Side-chain substitutions in a minibinder against a DUF5069 domain-containing protein

The binder covers a surface of helices and loops on a DUF5069 domain-containing protein from Thermoleophilia, where nonpolar side chains lie among acidic and basic ones. All structures and binding effects described here come from computer prediction rather than measurement.

Target sequence: MSGFRPMDAELEGYSWLPRMIDKSRAARAGTLNDLVHPCPIDGLCLERLGLDVEEFGDVVAANPDDASVLAALRARGIASAQEAWFDAEEIERGLRGGRAGVADPAGAEEGPRAGRVSP

Starting binder, 77 residues: SREEEREIRRLAREFERLVREAREIARRRGVPLDENKVRALQKEFEDAVRFRDRRGMRIVIAEMRRLVEETRRARRR

Co-folded model of the target and the binder:
């Protein structure tokens, strides 16, 4: 019944990306009935990819396979799934307490803009 | 399972509470709330419930929480 991959589907460690690819294709076909693209979570993923929704749609339309889509994204220099992509542990850490209540030894909780002026 | 259903209900109530909080903050402070974003998150949450995707529910809740925070900081602009 759902024509979209579930939220926990991954493409080589990139969670949400399979779902977003399906939504992009459905949006262009005019068959995105129950969901919204871009939703705020799509927006978060697009920001991490460095693309707007039209650019992402163009990549998806030009590449009919998930693997080809990911290859095109990597050619544009996206970060690895482990370094830049969100997951459930990252979300739970946002509730304070972090990973088992251990303070982050490497990072100082400082500026609101992470990854801008990193040494 | 009974524990799973209890957690799903708790997550649903938390999501609804966050929606109400965002609307309340927006009204009190006179800042706009992007209702299109709220509706989009509601649709994603409903889909996560249908598939009993608790990780997905938590992802949607976290994003709704960020929207509440954004509304709180938006000083009336």
């Amino acid at each position: 019944m759902s024509g979209f991959r579930p939220m926990d589907a991954e493409l080589e460690g990139y969670s949400w990306l399979p779902r977003m690819i399906d939504k992009s294709r459905a949006a262009r076909a005019g068959t995105l009935n129950d969901l919204v693209h871009p939703c705020p979570i799509d927006g978060l993923c697009l920001e991490r990819l460095g693309l707007d929704v039209e650019e992402f749609g163009d990549v998806v339309a030009a590449n009919p396979d998930d693997a080809s889509v990911l290859a095109a994204l990597r050619a544009r220099g996206i970060a690895s799934a482990q370094e830049a992509w969100f997951d459930a542990e990252e979300i739970e850490r946002g509730l304070r307490g972090g990973r088992a209540g251990v303070a982050d030894p490497a990072g100082a909780e400082e500026g609101p803009r992470a990854g801008r002026v990193s040494p | 399972s009974r524990e799973e259903e209890r957690e799903i209900r708790r997550l649903a109530r938390e999501f609804e509470r966050l929606v109400r909080e965002a609307r309340e903050i927006a009204r009190r402070r006179g800042v706009p709330l992007d209702e299109n974003k709220v509706r989009a998150l509601q649709k994603e949450f409903e889909d996560a419930v249908r598939f009993r995707d608790r990780r997905g529910m938590r992802i949607v809740i976290a994003e709704m929480r960020r929207l509440v925070e954004e509304t709180r900081r938006a000083r009336r602009r």

The binder meets the target mainly through its second and third helices. Each variant is made from and compared with the template, the best design up to that point. Substitutions are always in the binder.

The first variant combines K37R, A40K and V60Y. In the template, Lys37 rests on target Pro40, Ala40 on target Val36 and Cys39, and Val60 on target Met7. The modelled interaction gets much weaker. No reliable pose emerges, so new contacts cannot be assigned. All three replacements are larger and may crowd the interface, but their effects cannot be separated. The starting design remains the template.

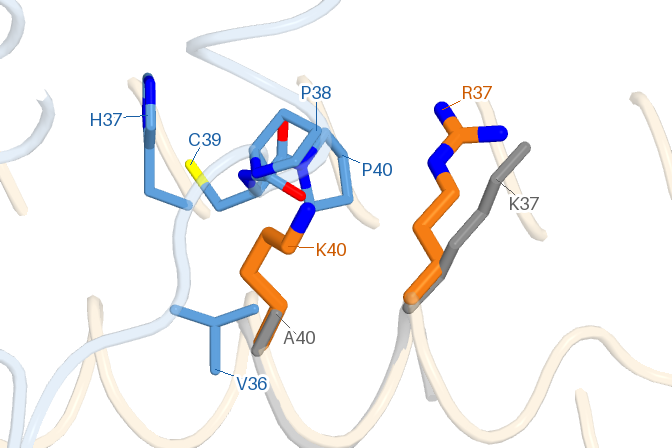
A40K and K37R near target Val36, Cys39 and Pro40, with old side chains in gray, new ones in orange and target residues in blue. These views use one predicted model apiece and draw its polar contacts as dashes; some don't hold up in repeat predictions, and the text doesn't count them.

G56W replaces a third-helix glycine that only grazes target Met7. The result is a far weaker modelled interaction, with no dependable placement of the binder. The site probably has too little room for an indole ring, and the glycine stays.

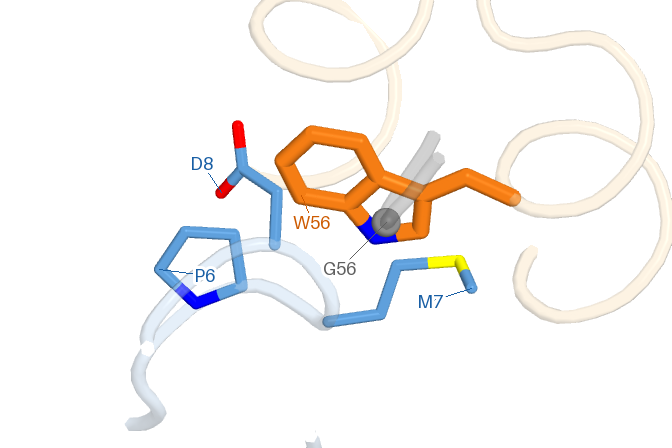
G56W beside target Pro6, Met7 and Asp8.

E44N, D47N and D53F together remove three carboxylates. Binder Glu44 lies against target Met7, Trp16 and Cys39 and forms salt bridges with Arg19 and Lys23. Binder Asp47 also pairs with target Arg19, while the loop residue Asp53 sits near the like charge of target Asp8. The modelled interaction weakens sharply, and the variant is dropped. Its pose is uncertain. Lost charge pairing, the shorter reach of asparagine at position 44 or the new aromatic ring could each contribute.

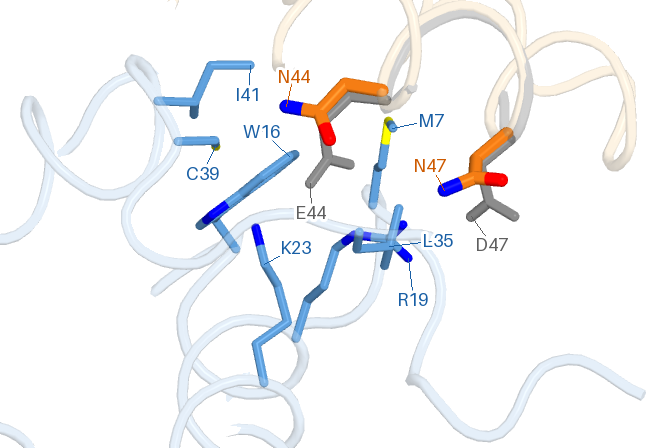
E44N and D47N with target Met7, Trp16, Arg19 and Lys23.

E63M acts on the third helix, where the glutamate lies against target Pro40 and Ile41. The modelled interaction gets stronger, and this variant becomes the template. Met63 keeps those contacts and also reaches target Leu44. The pose shifts, bringing binder Arg66 onto target Leu95 and breaking the salt bridge between binder Arg58 and target Glu92. Methionine likely suits this nonpolar patch because it packs flexibly without the cost of taking a charge out of water.

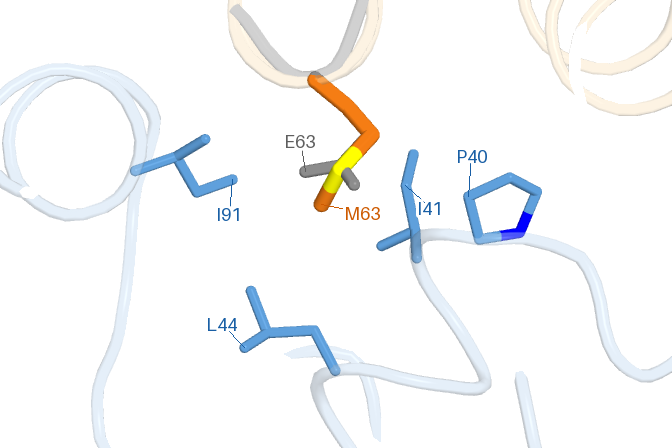
E63M with target Pro40, Ile41, Leu44 and Ile91.

The next variant carries E44K, D47H and R73K. Binder Glu44 and Asp47 face target Arg19, with Glu44 also bridging to Lys23, whereas binder Arg73 only brushes target Val102. A much weaker modelled interaction follows, and the template is retained. The binder has no convincing pose. A lysine facing two positive target residues is a plausible cause, although it is not tested alone.

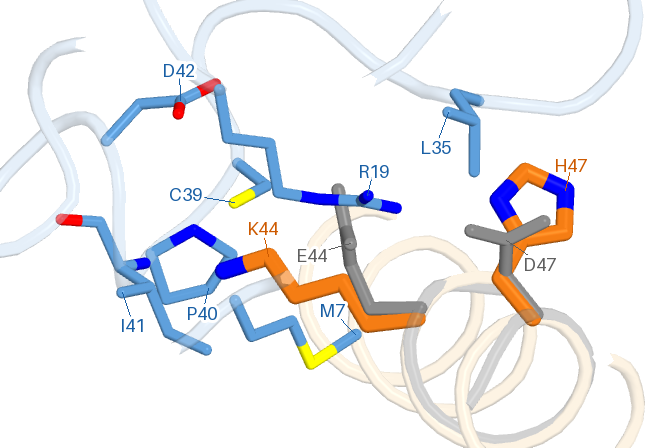
E44K and D47H near target Met7, Arg19, Leu35 and Cys39.

R76N alters a residue near the binder's C terminus that has no lasting contact with the target. The modelled interaction is essentially unchanged, so the substitution is not adopted. Asn76 is just as detached, which fits a position outside the interface. Binder Ile59 loses its contact with target Ile41, at no evident cost.

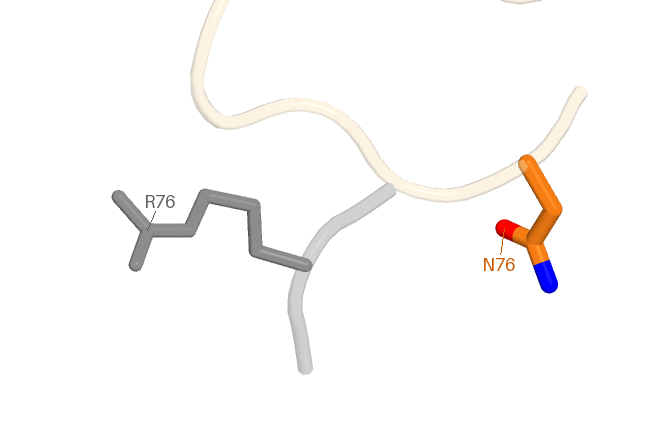
R76N, with no target residue close enough to be drawn.

R65N replaces a third-helix arginine that forms a salt bridge with target Glu92 in the current template. The strength of the modelled interaction stays about the same, and the template stands. Asn65 makes no persistent contact, and in a shifted pose binder Ile59 leaves target Ile41 and binder Ala62 leaves target Glu92. The salt bridge appears dispensable, perhaps because water competes well for both charges.

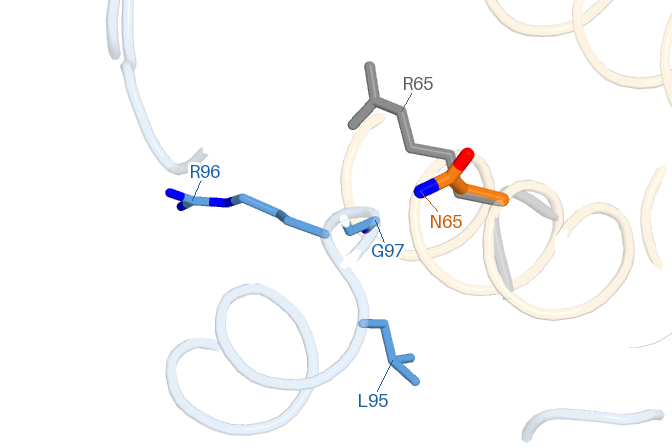
R65N near target Leu95, Arg96 and Gly97.

E44F, made alone, exchanges the glutamate that contacts target Met7, Trp16 and Cys39 and pairs with Arg19 and Lys23. The modelled interaction becomes far weaker, leaving no trustworthy pose, and Glu44 is kept. Despite the nonpolar neighbors, a rigid ring is probably too bulky here, and it offers no hydrogen-bond partner to the target's basic side chains.

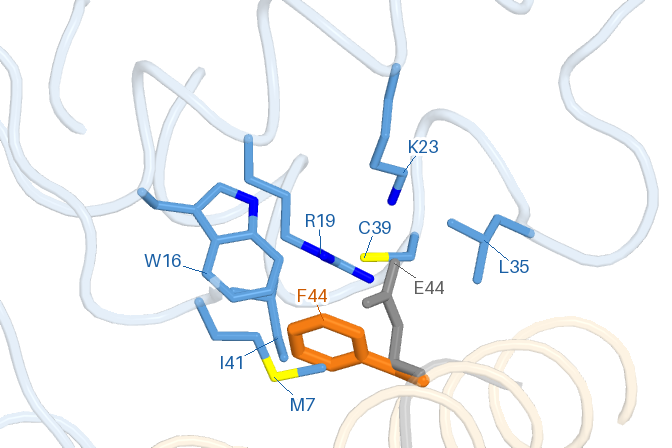
E44F with target Trp16, Arg19, Lys23 and Cys39.

K37A shortens a second-helix lysine that rests on target Pro40. This strengthens the modelled interaction, and the variant takes over as the template. Ala37 makes only glancing contact with the proline, and binder Ala62 moves off target Glu92, so the contacts do not explain the gain. Alanine may help by favoring the helix or by removing a long, charged side chain from a nonpolar surface.

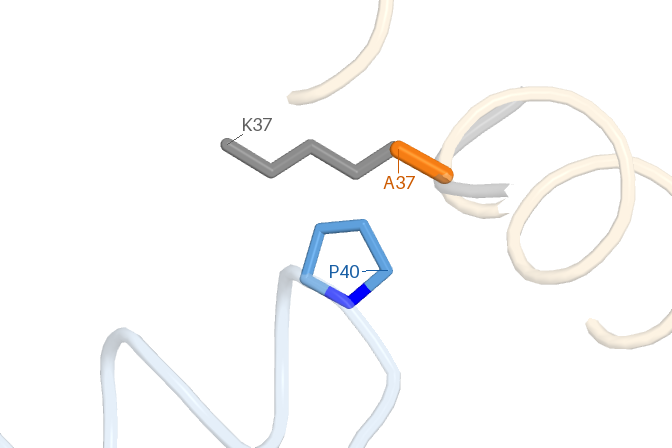
K37A next to target Pro40.

K43A makes the same exchange further along that helix, where the lysine lies across target Asp34 and Leu35. Here the modelled interaction gets weaker, and Lys43 is retained. Ala43 touches only Leu35. As the pose shifts, binder Ile59 gains contact with target Ile91, but binder Phe51 loses target Ser2 and binder Arg66 loses Ile91. A long side chain seems to be needed to span this target loop, and a positive charge near the aspartate may also help.

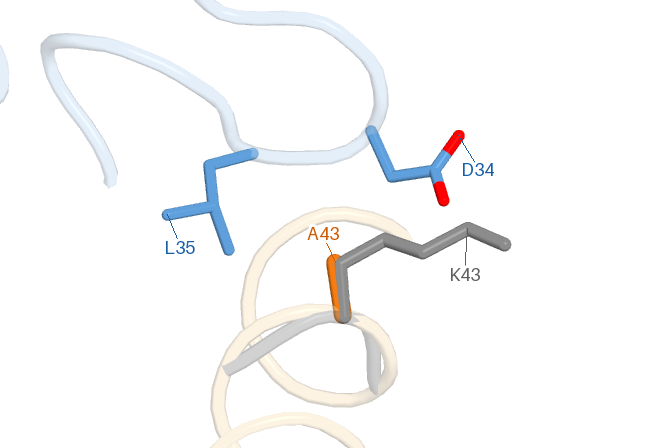
K43A with target Asp34 and Leu35.

D53E, I59L and R73H are introduced together. Binder Asp53 hydrogen-bonds to the backbone of target Met7 but lies close to the negative Asp8. Binder Ile59 contacts target Met7, Ile41 and Ala88, and binder Arg73 skims target Arg99. The modelled interaction is stronger, and all three substitutions pass into the template. Glu53 now rests on target Pro6, Leu59 fits against target Trp16, Ile41, Phe86 and Asp87, and His73 has no stable contact. Binder Ala62 regains target Glu92, while binder Val60 and Arg66 lose target Ile41 and Ile91, respectively. A better fit of leucine among the aromatic residues and relief of repulsion from Asp8 are both plausible, but no substitution can be credited individually.

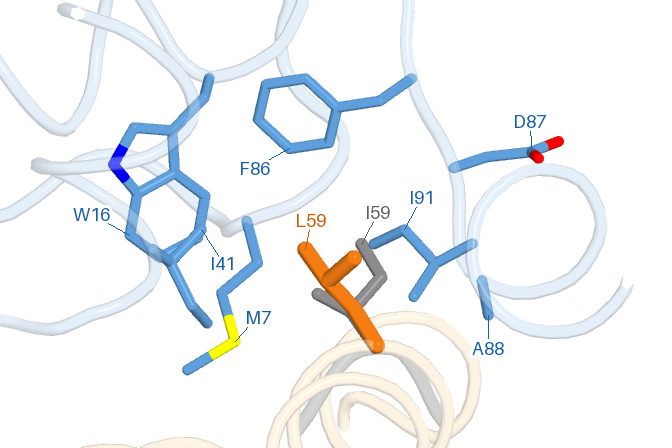
I59L among target Trp16, Ile41, Phe86 and Asp87.

E44Q swaps a carboxylate for an amide in the residue that bridges to target Arg19 and Lys23 and touches Met7, Trp16 and Cys39. The modelled interaction shows little change, and the template keeps its glutamate. Gln44 still contacts Met7 and Trp16 and hydrogen-bonds to Arg19, although binder Lys43 comes off target Leu35 and binder Ala48 off Met7. Set beside the phenylalanine result, this suggests that length, shape and hydrogen bonding matter more here than a negative charge.

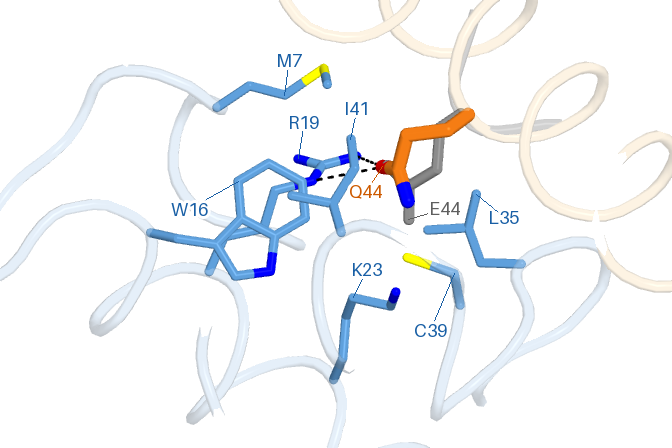
E44Q with target Met7, Trp16, Arg19 and Lys23.

K43R substitutes arginine for the lysine that spans target Asp34 and Leu35. Modelled binding is neither clearly stronger nor weaker, so the lysine stays. Arg43 covers the same residues, while binder Asp47 loses its contact with Leu35. Either long, basic side chain apparently supplies the reach that alanine lacks.

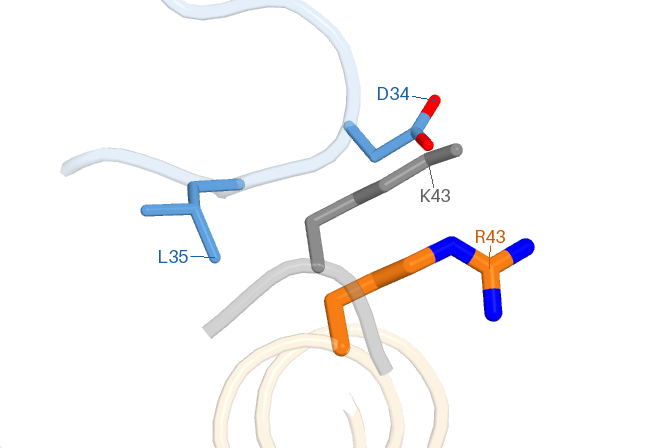
K43R with target Asp34 and Leu35.

R65T changes the arginine that lies against target Glu92 and forms a salt bridge with it. The modelled interaction holds at about the same strength, and the template is unaltered. Thr65 contacts target Leu95 instead. As with asparagine, giving up the salt bridge seems to cost little.

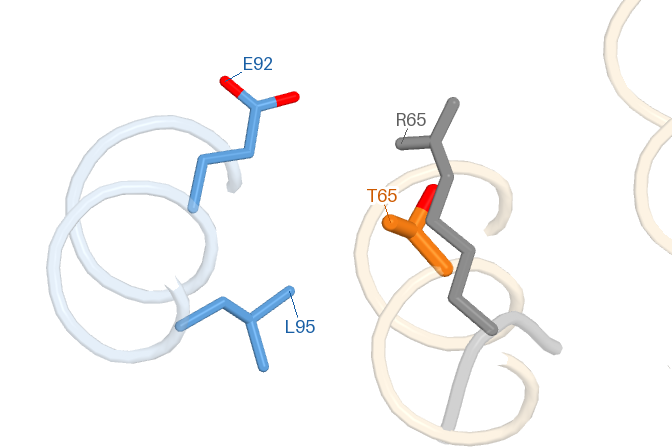
R65T with target Glu92 and Leu95.

A40F, K43P and E44I all fall in the second helix. Binder Ala40 sits on target Val36 and Cys39, Lys43 on target Asp34 and Leu35, and Glu44 between target Met7, Trp16, Cys39 and the basic Arg19 and Lys23. The modelled interaction is greatly weakened, and the variant is set aside with no well-defined pose. Phenylalanine may crowd the target, proline tends to disrupt helices and isoleucine cannot make the polar contacts, but the share of each is unknown.

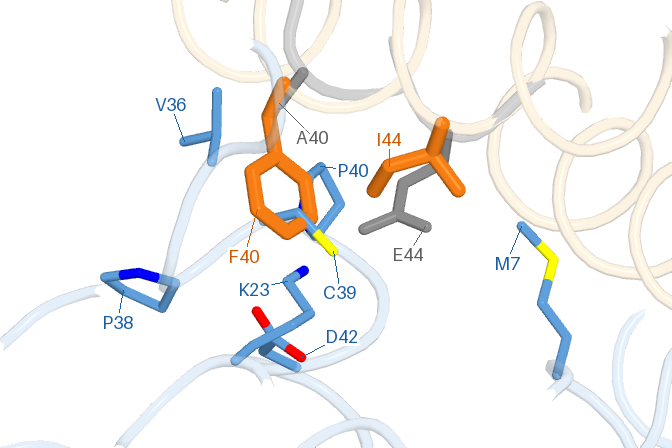
E44I and A40F near target Met7, Lys23, Val36 and Cys39.

D47G removes a side chain that pairs with target Arg19 and touches Leu35. There is no appreciable change in the modelled interaction, and Asp47 remains in the template. Gly47 has no consistent contact with the target. The aspartate may be dispensable because binder Glu44 is still available to Arg19.

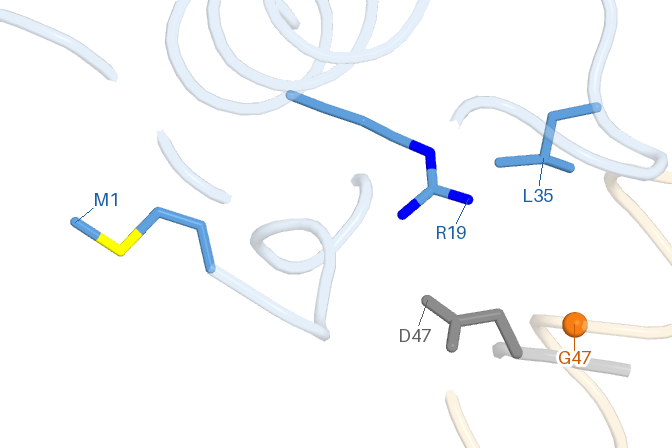
D47G with target Met1, Arg19 and Leu35.

The best design overall carries K37A, D53E, I59L, E63M and R73H. Its modelled interaction is far stronger than that of the starting binder, and its interface is predicted with confidence.

Final binder: SREEEREIRRLAREFERLVREAREIARRRGVPLDENAVRALQKEFEDAVRFRERRGMRLVIAMMRRLVEETRHARRR

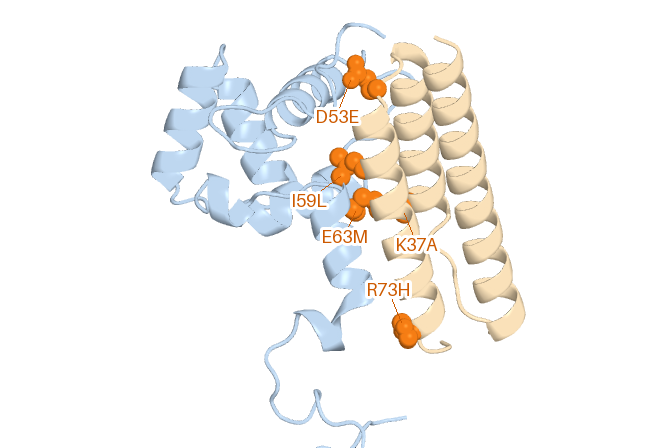
The final complex, with the target in pale blue, the binder in pale orange and side chains that differ from the start as orange spheres.

For this target, the predictions favor a nonpolar binder face with polar contacts alongside it. Methionine at binder position 63 covers target Pro40, Ile41, Leu44 and Ile91, with binder Leu41 sharing the first two. Leucine at 59 lies against target Trp16, Ile41 and Phe86, though it is tested only together with Glu53 and His73. Binder position 44 is best served by glutamate or glutamine, which can both pack against target Met7 and Trp16 and engage Arg19. Position 43 favors lysine or arginine across target Asp34 and Leu35, and position 37 favors alanine over lysine. The salt bridges from binder positions 47 and 65 can each be given up with little predicted effect, and position 76 tolerates asparagine.

The predictions argue against tryptophan in place of binder Gly56, phenylalanine at 44, alanine at 43 and glutamate at 63. Larger side chains at 40 and 60, a positive charge at 44 and proline at 43 also warrant caution, although they appear only in combinations that weaken the modelled interaction.